Scientist: What is the target, and where does the binder sit on it?

Colleague: It is sarcosine oxidase subunit gamma from Paracoccaceae, or possibly one domain of it. The site spans several strands and nearby loops. The strands are rich in alanine and threonine, while the loops carry most of the charged residues.

Scientist: The target sequence is: MADLIATPAVTGLPLAIGRVTLTAFDPGPVTAIAPYPGRDLSAVLRFPAPGEVIEEGARRLIWAGREMAFLTGGPAPDLTGLAAVTDQSDGWVWVTLAGRDATAVLARLCPLDLRASAFPLGTSAKSVLQHLSVLLVRTAEDAFQIAAYRSMAGTLVHDLSAAMQAVAARAAL

The starting design, an 81-residue minibinder, is: GELLELYTAYDKDGEPRVFIVVYEDKKNPDYVKLFLIIVEKKGGKSTSRESRLRVPRKEYKKKVLKIIKKHLGDDFKLKVD

This is the structural model for those sequences.
């Protein structure tokens, strides 16, 4: 009988609408790191400040909210006694929104100030797309990685594609 | 740097498979920065890889075409914005 095969987390991608693309992004293994209260991780791992993304080769350590970081692109070091370490590879879905109108598309859904001075390249932010909680990483001047809970993958894609269509329709007038 | 061009390459089935965004490199104005998104399909799953590189400003269009041909061969349609 058929093997148990993981259902794709994101369907309906890639999309190219107007001057913006939306693609599924595979971050590889994702590890959540939450320091225990009062613990100093600095002997093992430099923990990101709010909004900080620390990159070392393919590894990224992404600030993901109060007392939380996501590590992608490699295994976590031994943090026994210092932090809770949880595999989140299946807990979140990741997409990339990119292109000439990417900021305009995101601005239709997200309340953040998306100017580069307020949301610099290579930084992260916790926010919402309408009512959907998201982690954002600005990966280029006109490119954003967007992560949401896996259960919300359909909503994420639907809302972004509708915003892409709206921006494209406005440009056509 | 400022976005100069966006390339979208579609495979023979009309699916967008390669996206290349070209930016100015303010620190090295004789160069541009390319942000690449390459869509891969395996077992019905579609995912992408992202990468960055810096190329000479005078030669980037040749490099863009070379990258697209590497992934799609000669049978592709190209949109430039």
């Amino acid at each position: 009988m058929a093997d148990l095969i993981a259902t794709p987390a994101v369907t309906g991608l890639p999309l190219a609408i107007g001057r913006v693309t939306l693609t599924a992004f595979d971050p590889g293994p994702v590890t959540a790191i939450a320091p225990y209260p009062g613990r100093d991780l600095s002997a093992v791992l430099r923990f990101p400040a709010p909004g900080e993304v620390i990159e070392e080769g393919a590894r990224r350590l992404i600030w993901a909210g109060r007392e939380m970081a996501f590590l992608t692109g490699g295994p976590a070091p031994d943090l026994t006694g210092l932090a809770a370490v949880t595999d989140q590879s299946d807990g979140w879905v990741w997409v990339t929104l990119a292109g000439r109108d990417a900021t305009a598309v995101l601005a239709r859904l997200c309340p953040l100030d998306l100017r580069a001075s307020a949301f610099p390249l290579g930084t992260s932010a916790k926010s919402v797309l309408q009512h959907l909680s998201v982690l954002l990483v600005r990966t280029a001047e006109d490119a954003f990685q967007i992560a949401a809970y896996r259960s919300m993958a359909g909503t994420l894609v639907h809302d972004l594609s509708a915003a892409m269509q709206a921006v494209a329709a406005r440009a056509a007038l | 740097g400022e976005l100069l061009e966006l390339y979208t390459a579609y495979d023979k089935d009309g699916e967008p498979r390669v996206f290349i965004v070209v930016y100015e490199d303010k620190k090295n104005p004789d160069y541009v920065k390319l942000f690449l998104i390459i869509v891969e399909k395996k077992g019905g799953k579609s995912t992408s890889r992202e990468s960055r590189l810096r190329v000479p400003r005078k030669e980037y269009k040749k490099k863009v075409l070379k990258i697209i041909k590497k992934h799609l061969g000669d049978d592709f349609k190209l949109k430039v914005d």

How do they meet?

Colleague: Every structure and binding outcome here is computed rather than measured. The binder's fourth strand lies beside a target strand, with backbone hydrogen bonding between binder S48 and target A24. Side chains from its other strands and loops cover the surrounding surface. Each variant is compared with the baseline, meaning the best design so far.

Scientist: What does E50Q, in the binder's fourth strand, do?

Colleague: Predicted binding is reduced, so the baseline stays. Binder E50 rests against target F25 and hydrogen-bonds to target T96 and Q145. Glutamine has a similar shape but no charge, which may weaken those bonds. The variant cannot be placed reliably on the target, so its contacts are unknown.

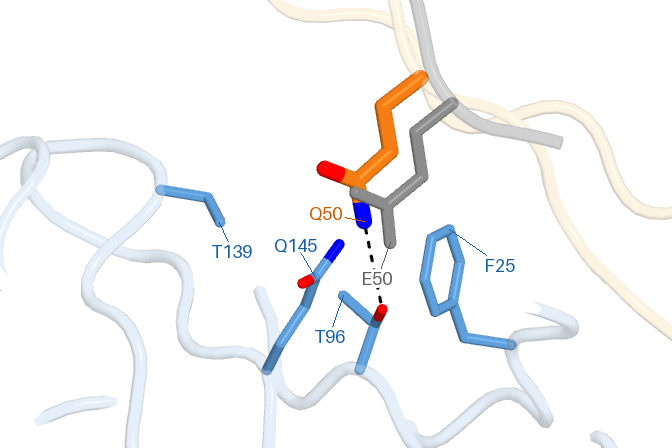
E50Q with the old side chain in gray, the new one in orange, and target F25, T96, T139 and Q145 in blue. Only one of the repeated predictions is pictured each time, with dashes for its possible hydrogen bonds; the discussion ignores those that don't recur across predictions.

Scientist: And Y23L, in the second strand?

Colleague: That is computed to be strongly unfavorable, and tyrosine stays. Binder Y23 lies against target A140 and E141 and hydrogen-bonds to the backbone of target D142. Leucine is shorter and has no hydroxyl to make that bond. This is a plausible cause, though the variant has no dependable bound model.

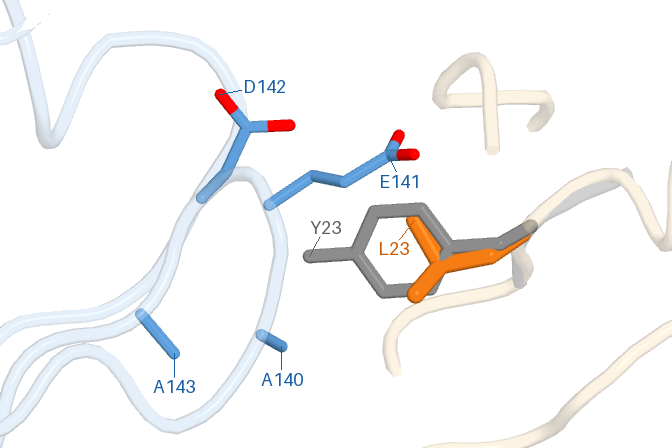
Y23L laid onto the earlier design's pose, with target A140, E141, D142 and A143.

Scientist: How does P16H, in a binder loop, fare?

Colleague: It reduces predicted binding and is dropped. The proline sits against target P14 and A16, a small nonpolar patch. Where histidine would sit is uncertain, but a larger, more polar ring may fit poorly, and losing proline may loosen the loop.

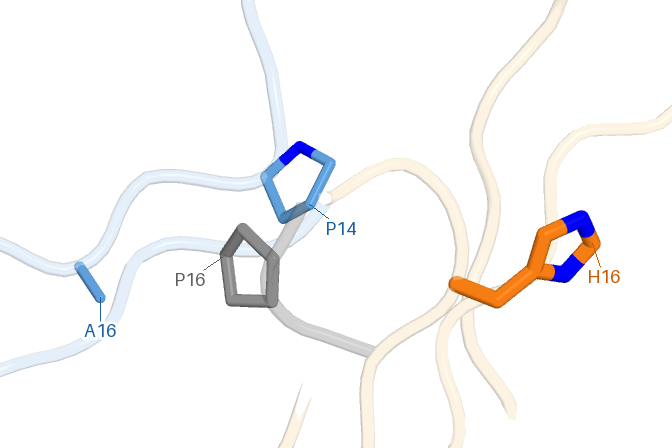
P16H laid onto the earlier design's pose, with target P14 and A16.

Scientist: What about R52H, in the fourth strand?

Colleague: Predicted binding is essentially unchanged, so arginine remains. Binder R52 hydrogen-bonds to the backbone of target T139, whereas the shorter histidine only grazes target T139 and A140. A salt bridge appears between binder K33 and target E141, perhaps offsetting the lost bond.

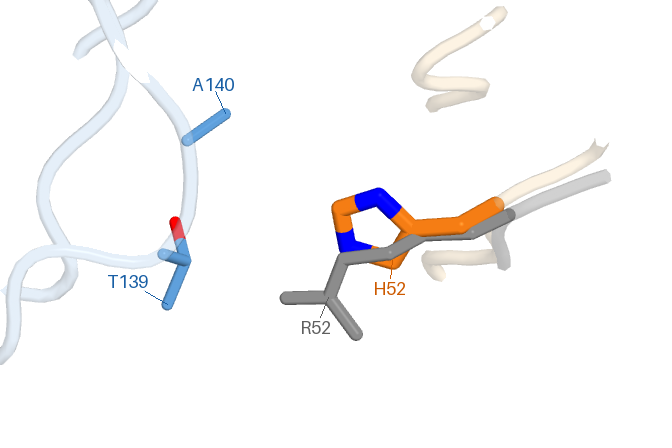
R52H beside target T139 and A140.

Scientist: What happens with V21F, in the second strand?

Colleague: Predicted binding is improved, and V21F enters the baseline. Valine has no consistent contact with the target, but phenylalanine reaches target A98 and G99. Such small residues leave room for a flat ring to lie close to the backbone. That packing probably outweighs the loss of a hydrogen bond from binder K79 to the backbone of target G18.

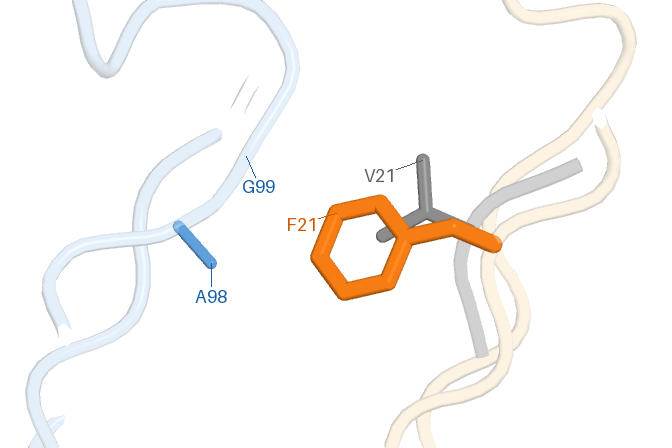
V21F beside target A98 and G99.

Scientist: On that baseline, what does E50T do?

Colleague: It sharply reduces predicted binding and is not kept. Here binder E50 contacts target F25 and T96 and hydrogen-bonds to T96 and Q145. Threonine can form hydrogen bonds too, but it is neutral and probably too short to reach these partners. No trustworthy bound arrangement emerges to confirm that.

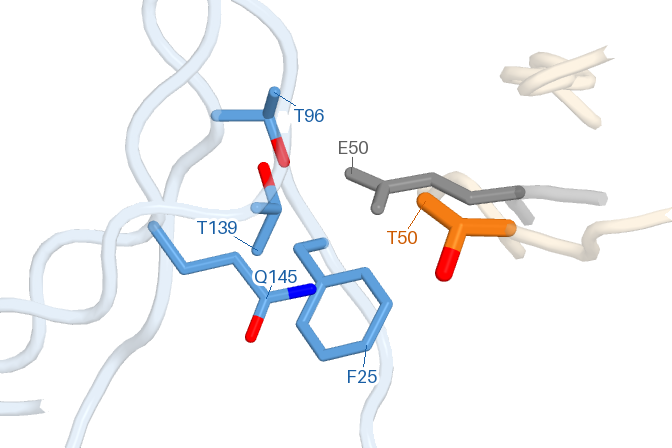
E50T with target F25, T96, T139 and Q145.

Scientist: And Y23K?

Colleague: The change is computed to be highly unfavorable, so the baseline holds. Binder Y23 now lies along target A140, E141 and D142, hydrogen-bonding to the side chain and backbone of D142. Lysine might seem suited to this acidic loop, yet the variant's placement is unresolved. A flexible positive chain apparently cannot replace the ring and hydroxyl.

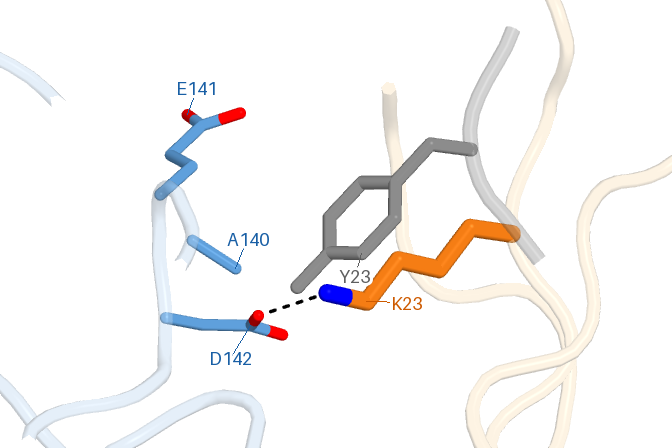
Y23K with target A140, E141 and D142.

Scientist: What comes of F21W?

Colleague: Predicted binding is greatly reduced, and phenylalanine stays. Its ring fits against target A98 and G99, while the tryptophan variant has no reliable docked position. Taken with valine, this suggests a size window: valine falls short, and tryptophan may be too bulky.

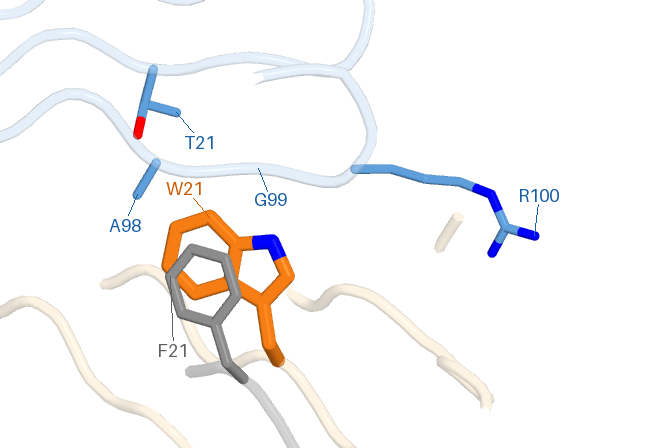
F21W with target T21, A98, G99 and R100.

Scientist: How about E2H, near the binder's amino terminus?

Colleague: It leaves predicted binding about the same and is not carried forward. Binder E2 makes no lasting target contact, and histidine merely brushes target E141. Removing a negative charge near that glutamate might be expected to help, but the position seems too peripheral to matter.

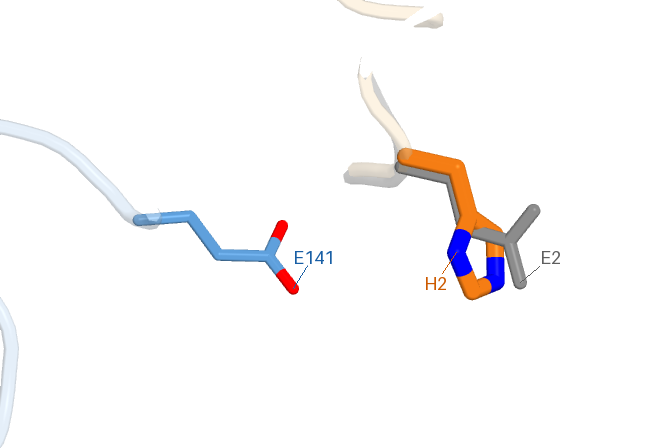
E2H beside target E141.

Scientist: What does Y23Q give?

Colleague: Reduced predicted binding, so tyrosine is retained. Glutamine offers hydrogen-bonding groups but no ring to spread over target A140, E141 and D142, and its own contacts cannot be assigned with confidence. Together with leucine and lysine, it suggests that this loop favors aromatic packing combined with a well-placed hydroxyl.

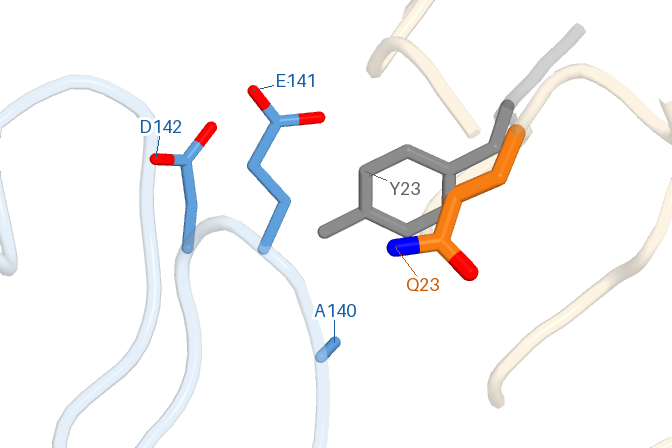
Y23Q with target A140, E141 and D142.

Scientist: And T47L, in the fourth strand?

Colleague: That is computed to be strongly favorable, and it joins V21F in the baseline. Threonine only skims target A24 and D26, whereas leucine settles against both. The longer nonpolar chain probably covers the alanine methyl and the carbon portion of the aspartate. It may also shelter the neighboring backbone pairing made by binder S48.

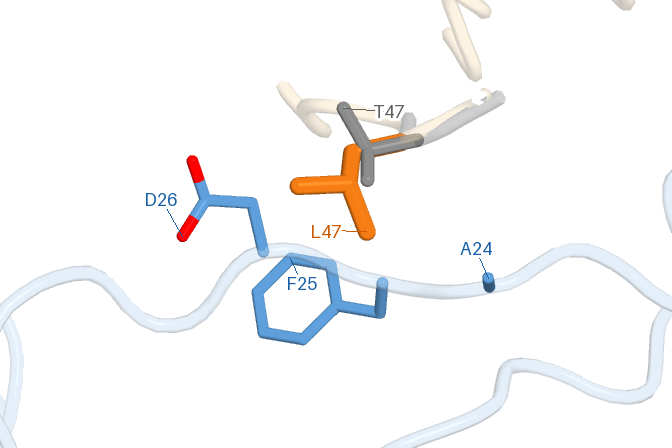
T47L with target A24, F25 and D26.

Scientist: What is the effect of L6S, in the first strand?

Colleague: Predicted binding is improved, so the baseline becomes L6S+V21F+T47L. Just before this change, binder L6 is only in glancing contact with target G99 and R100. Serine makes no persistent contact, and a backbone hydrogen bond from binder L4 to target R100 disappears. The contacts do not explain the gain.

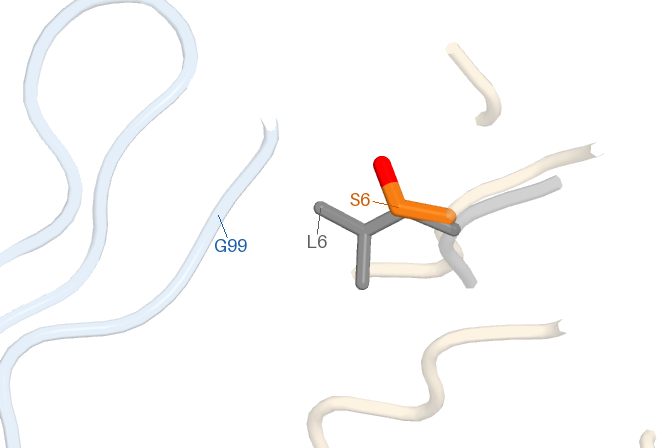
L6S beside target G99.

Scientist: How does E50R compare with that baseline?

Colleague: Predicted binding is much reduced, and the change is discarded. Arginine still meets target F25, but it loses glutamate's hydrogen bonds to target T96 and Q145 and brings positive charge close to target R60. Elsewhere, binder Y23 loses its packing with target E141 and its bond to the D142 side chain, and binder F35 leaves target T139. Binder L4 regains its backbone bond to target R100, but repulsion and the lost contacts probably dominate.

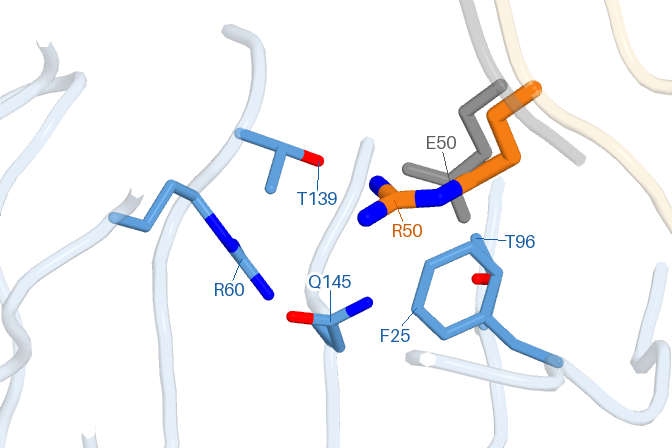
E50R with target F25, R60, T96, T139 and Q145.

Scientist: What about E50Q again, on the present baseline?

Colleague: It is again computed to be unfavorable, so E50 stays. This time the contacts can be read: glutamine keeps the contact with target F25 and the hydrogen bonds to target T96 and Q145, though it no longer packs against T96. With so much preserved, the charge itself may matter, through stronger hydrogen bonds or attraction to target R60.

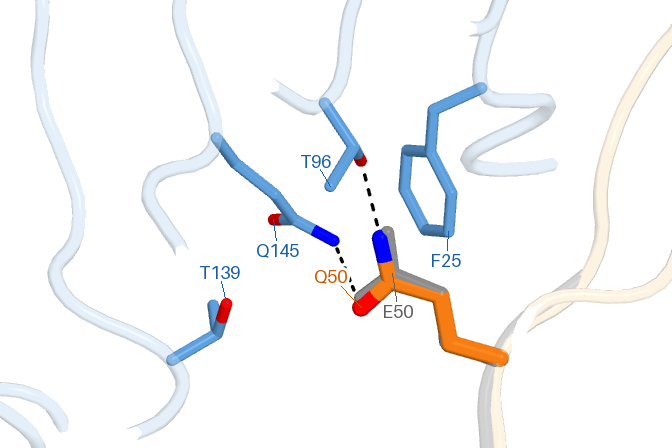
E50Q with target F25, T96, T139 and Q145.

Scientist: And E50W?

Colleague: Predicted binding is reduced, leaving the baseline as it is. Tryptophan lies against target F25 and T139 but gives up glutamate's hydrogen bonds to target T96 and Q145. A broad aromatic surface seems unable to make up for those polar interactions and the missing charge.

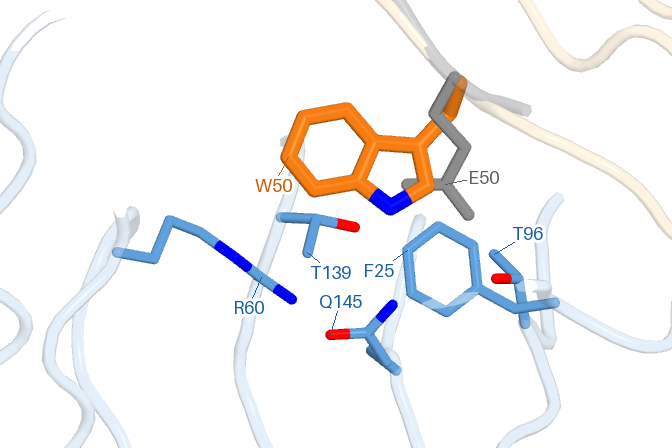
E50W with target F25, R60, T96, T139 and Q145.

Scientist: What does F35N, in the third strand, do?

Colleague: It is computed to be roughly neutral and is not adopted. Binder F35 covers target T139, A140 and A143, while asparagine hardly reaches A140. Binder Y23 also loses its packing with target E141 and its bond to the D142 side chain. Binder F19 gains contact with target P14, which may compensate, but the contacts do not fully explain this tolerance.

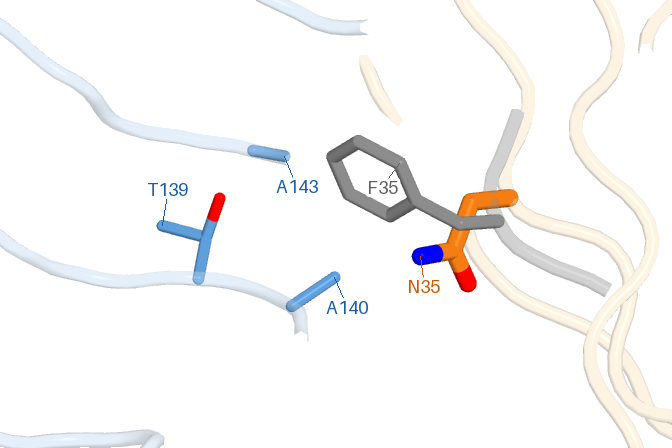
F35N with target T139, A140 and A143.

Scientist: How about D81Q, at the binder's carboxyl terminus?

Colleague: Predicted binding is practically unchanged, and aspartate stays. Binder D81 lightly touches target R19 and R100. Glutamine does the same and also grazes target G18. Despite the nearby arginines, the side chain's charge seems to contribute little, perhaps because the contact is so loose.

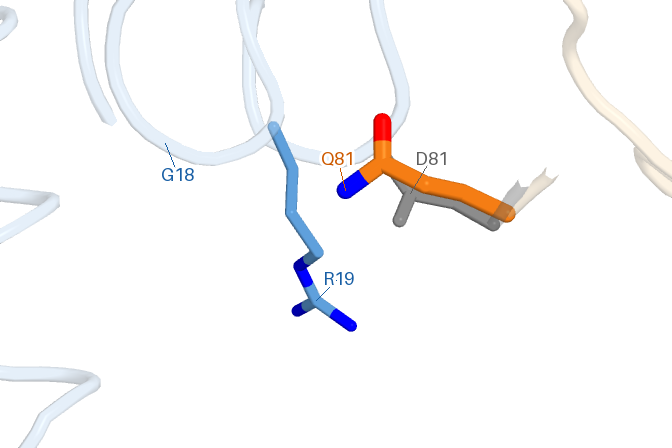
D81Q beside target G18 and R19.

Scientist: Which design is best overall?

Colleague: L6S+V21F+T47L. Its predicted binding is greatly improved over the start, and its interface is modelled with confidence. Its sequence is: GELLESYTAYDKDGEPRVFIFVYEDKKNPDYVKLFLIIVEKKGGKSLSRESRLRVPRKEYKKKVLKIIKKHLGDDFKLKVD

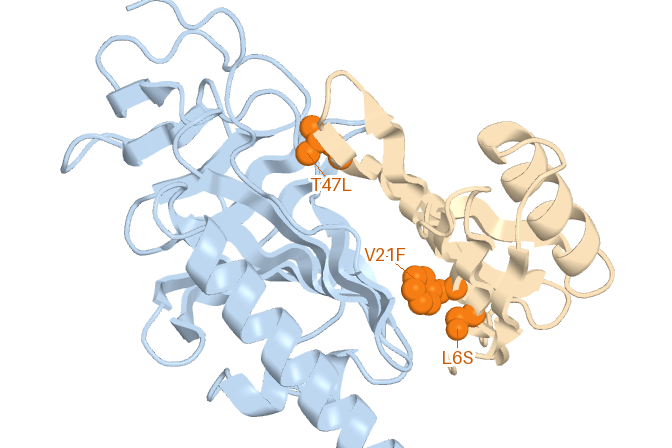
The whole final complex, with the target in pale blue, the binder in pale orange, and the side chains of L6S+V21F+T47L as orange spheres.

Scientist: So what does this target want from a binder?

Colleague: The predictions favor a paired strand with closely fitted nonpolar side chains around it. Binder S48 pairs with the backbone of target A24 and D26, and leucine at binder position 47 covers those same residues. Phenylalanine at binder position 21 suits target A98 and G99, and proline at binder position 16 suits target P14 and A16. Binder F19, I37 and V39 gather around target T23, although no variant tests them.

The predictions are also particular about polar chemistry. They favor tyrosine at binder position 23, lying along target A140 to D142 and bonding to D142, and glutamate at binder position 50, bonding to target T96 and Q145. Serine is preferred to leucine at binder position 6 for unclear reasons, while positions 2, 35, 52 and 81 each tolerate the one change tried.

On the binder, the predictions argue against tryptophan at 21, histidine at 16, giving up the ring and hydroxyl at 23, and replacing the glutamate at 50, especially with a short threonine or a positive arginine.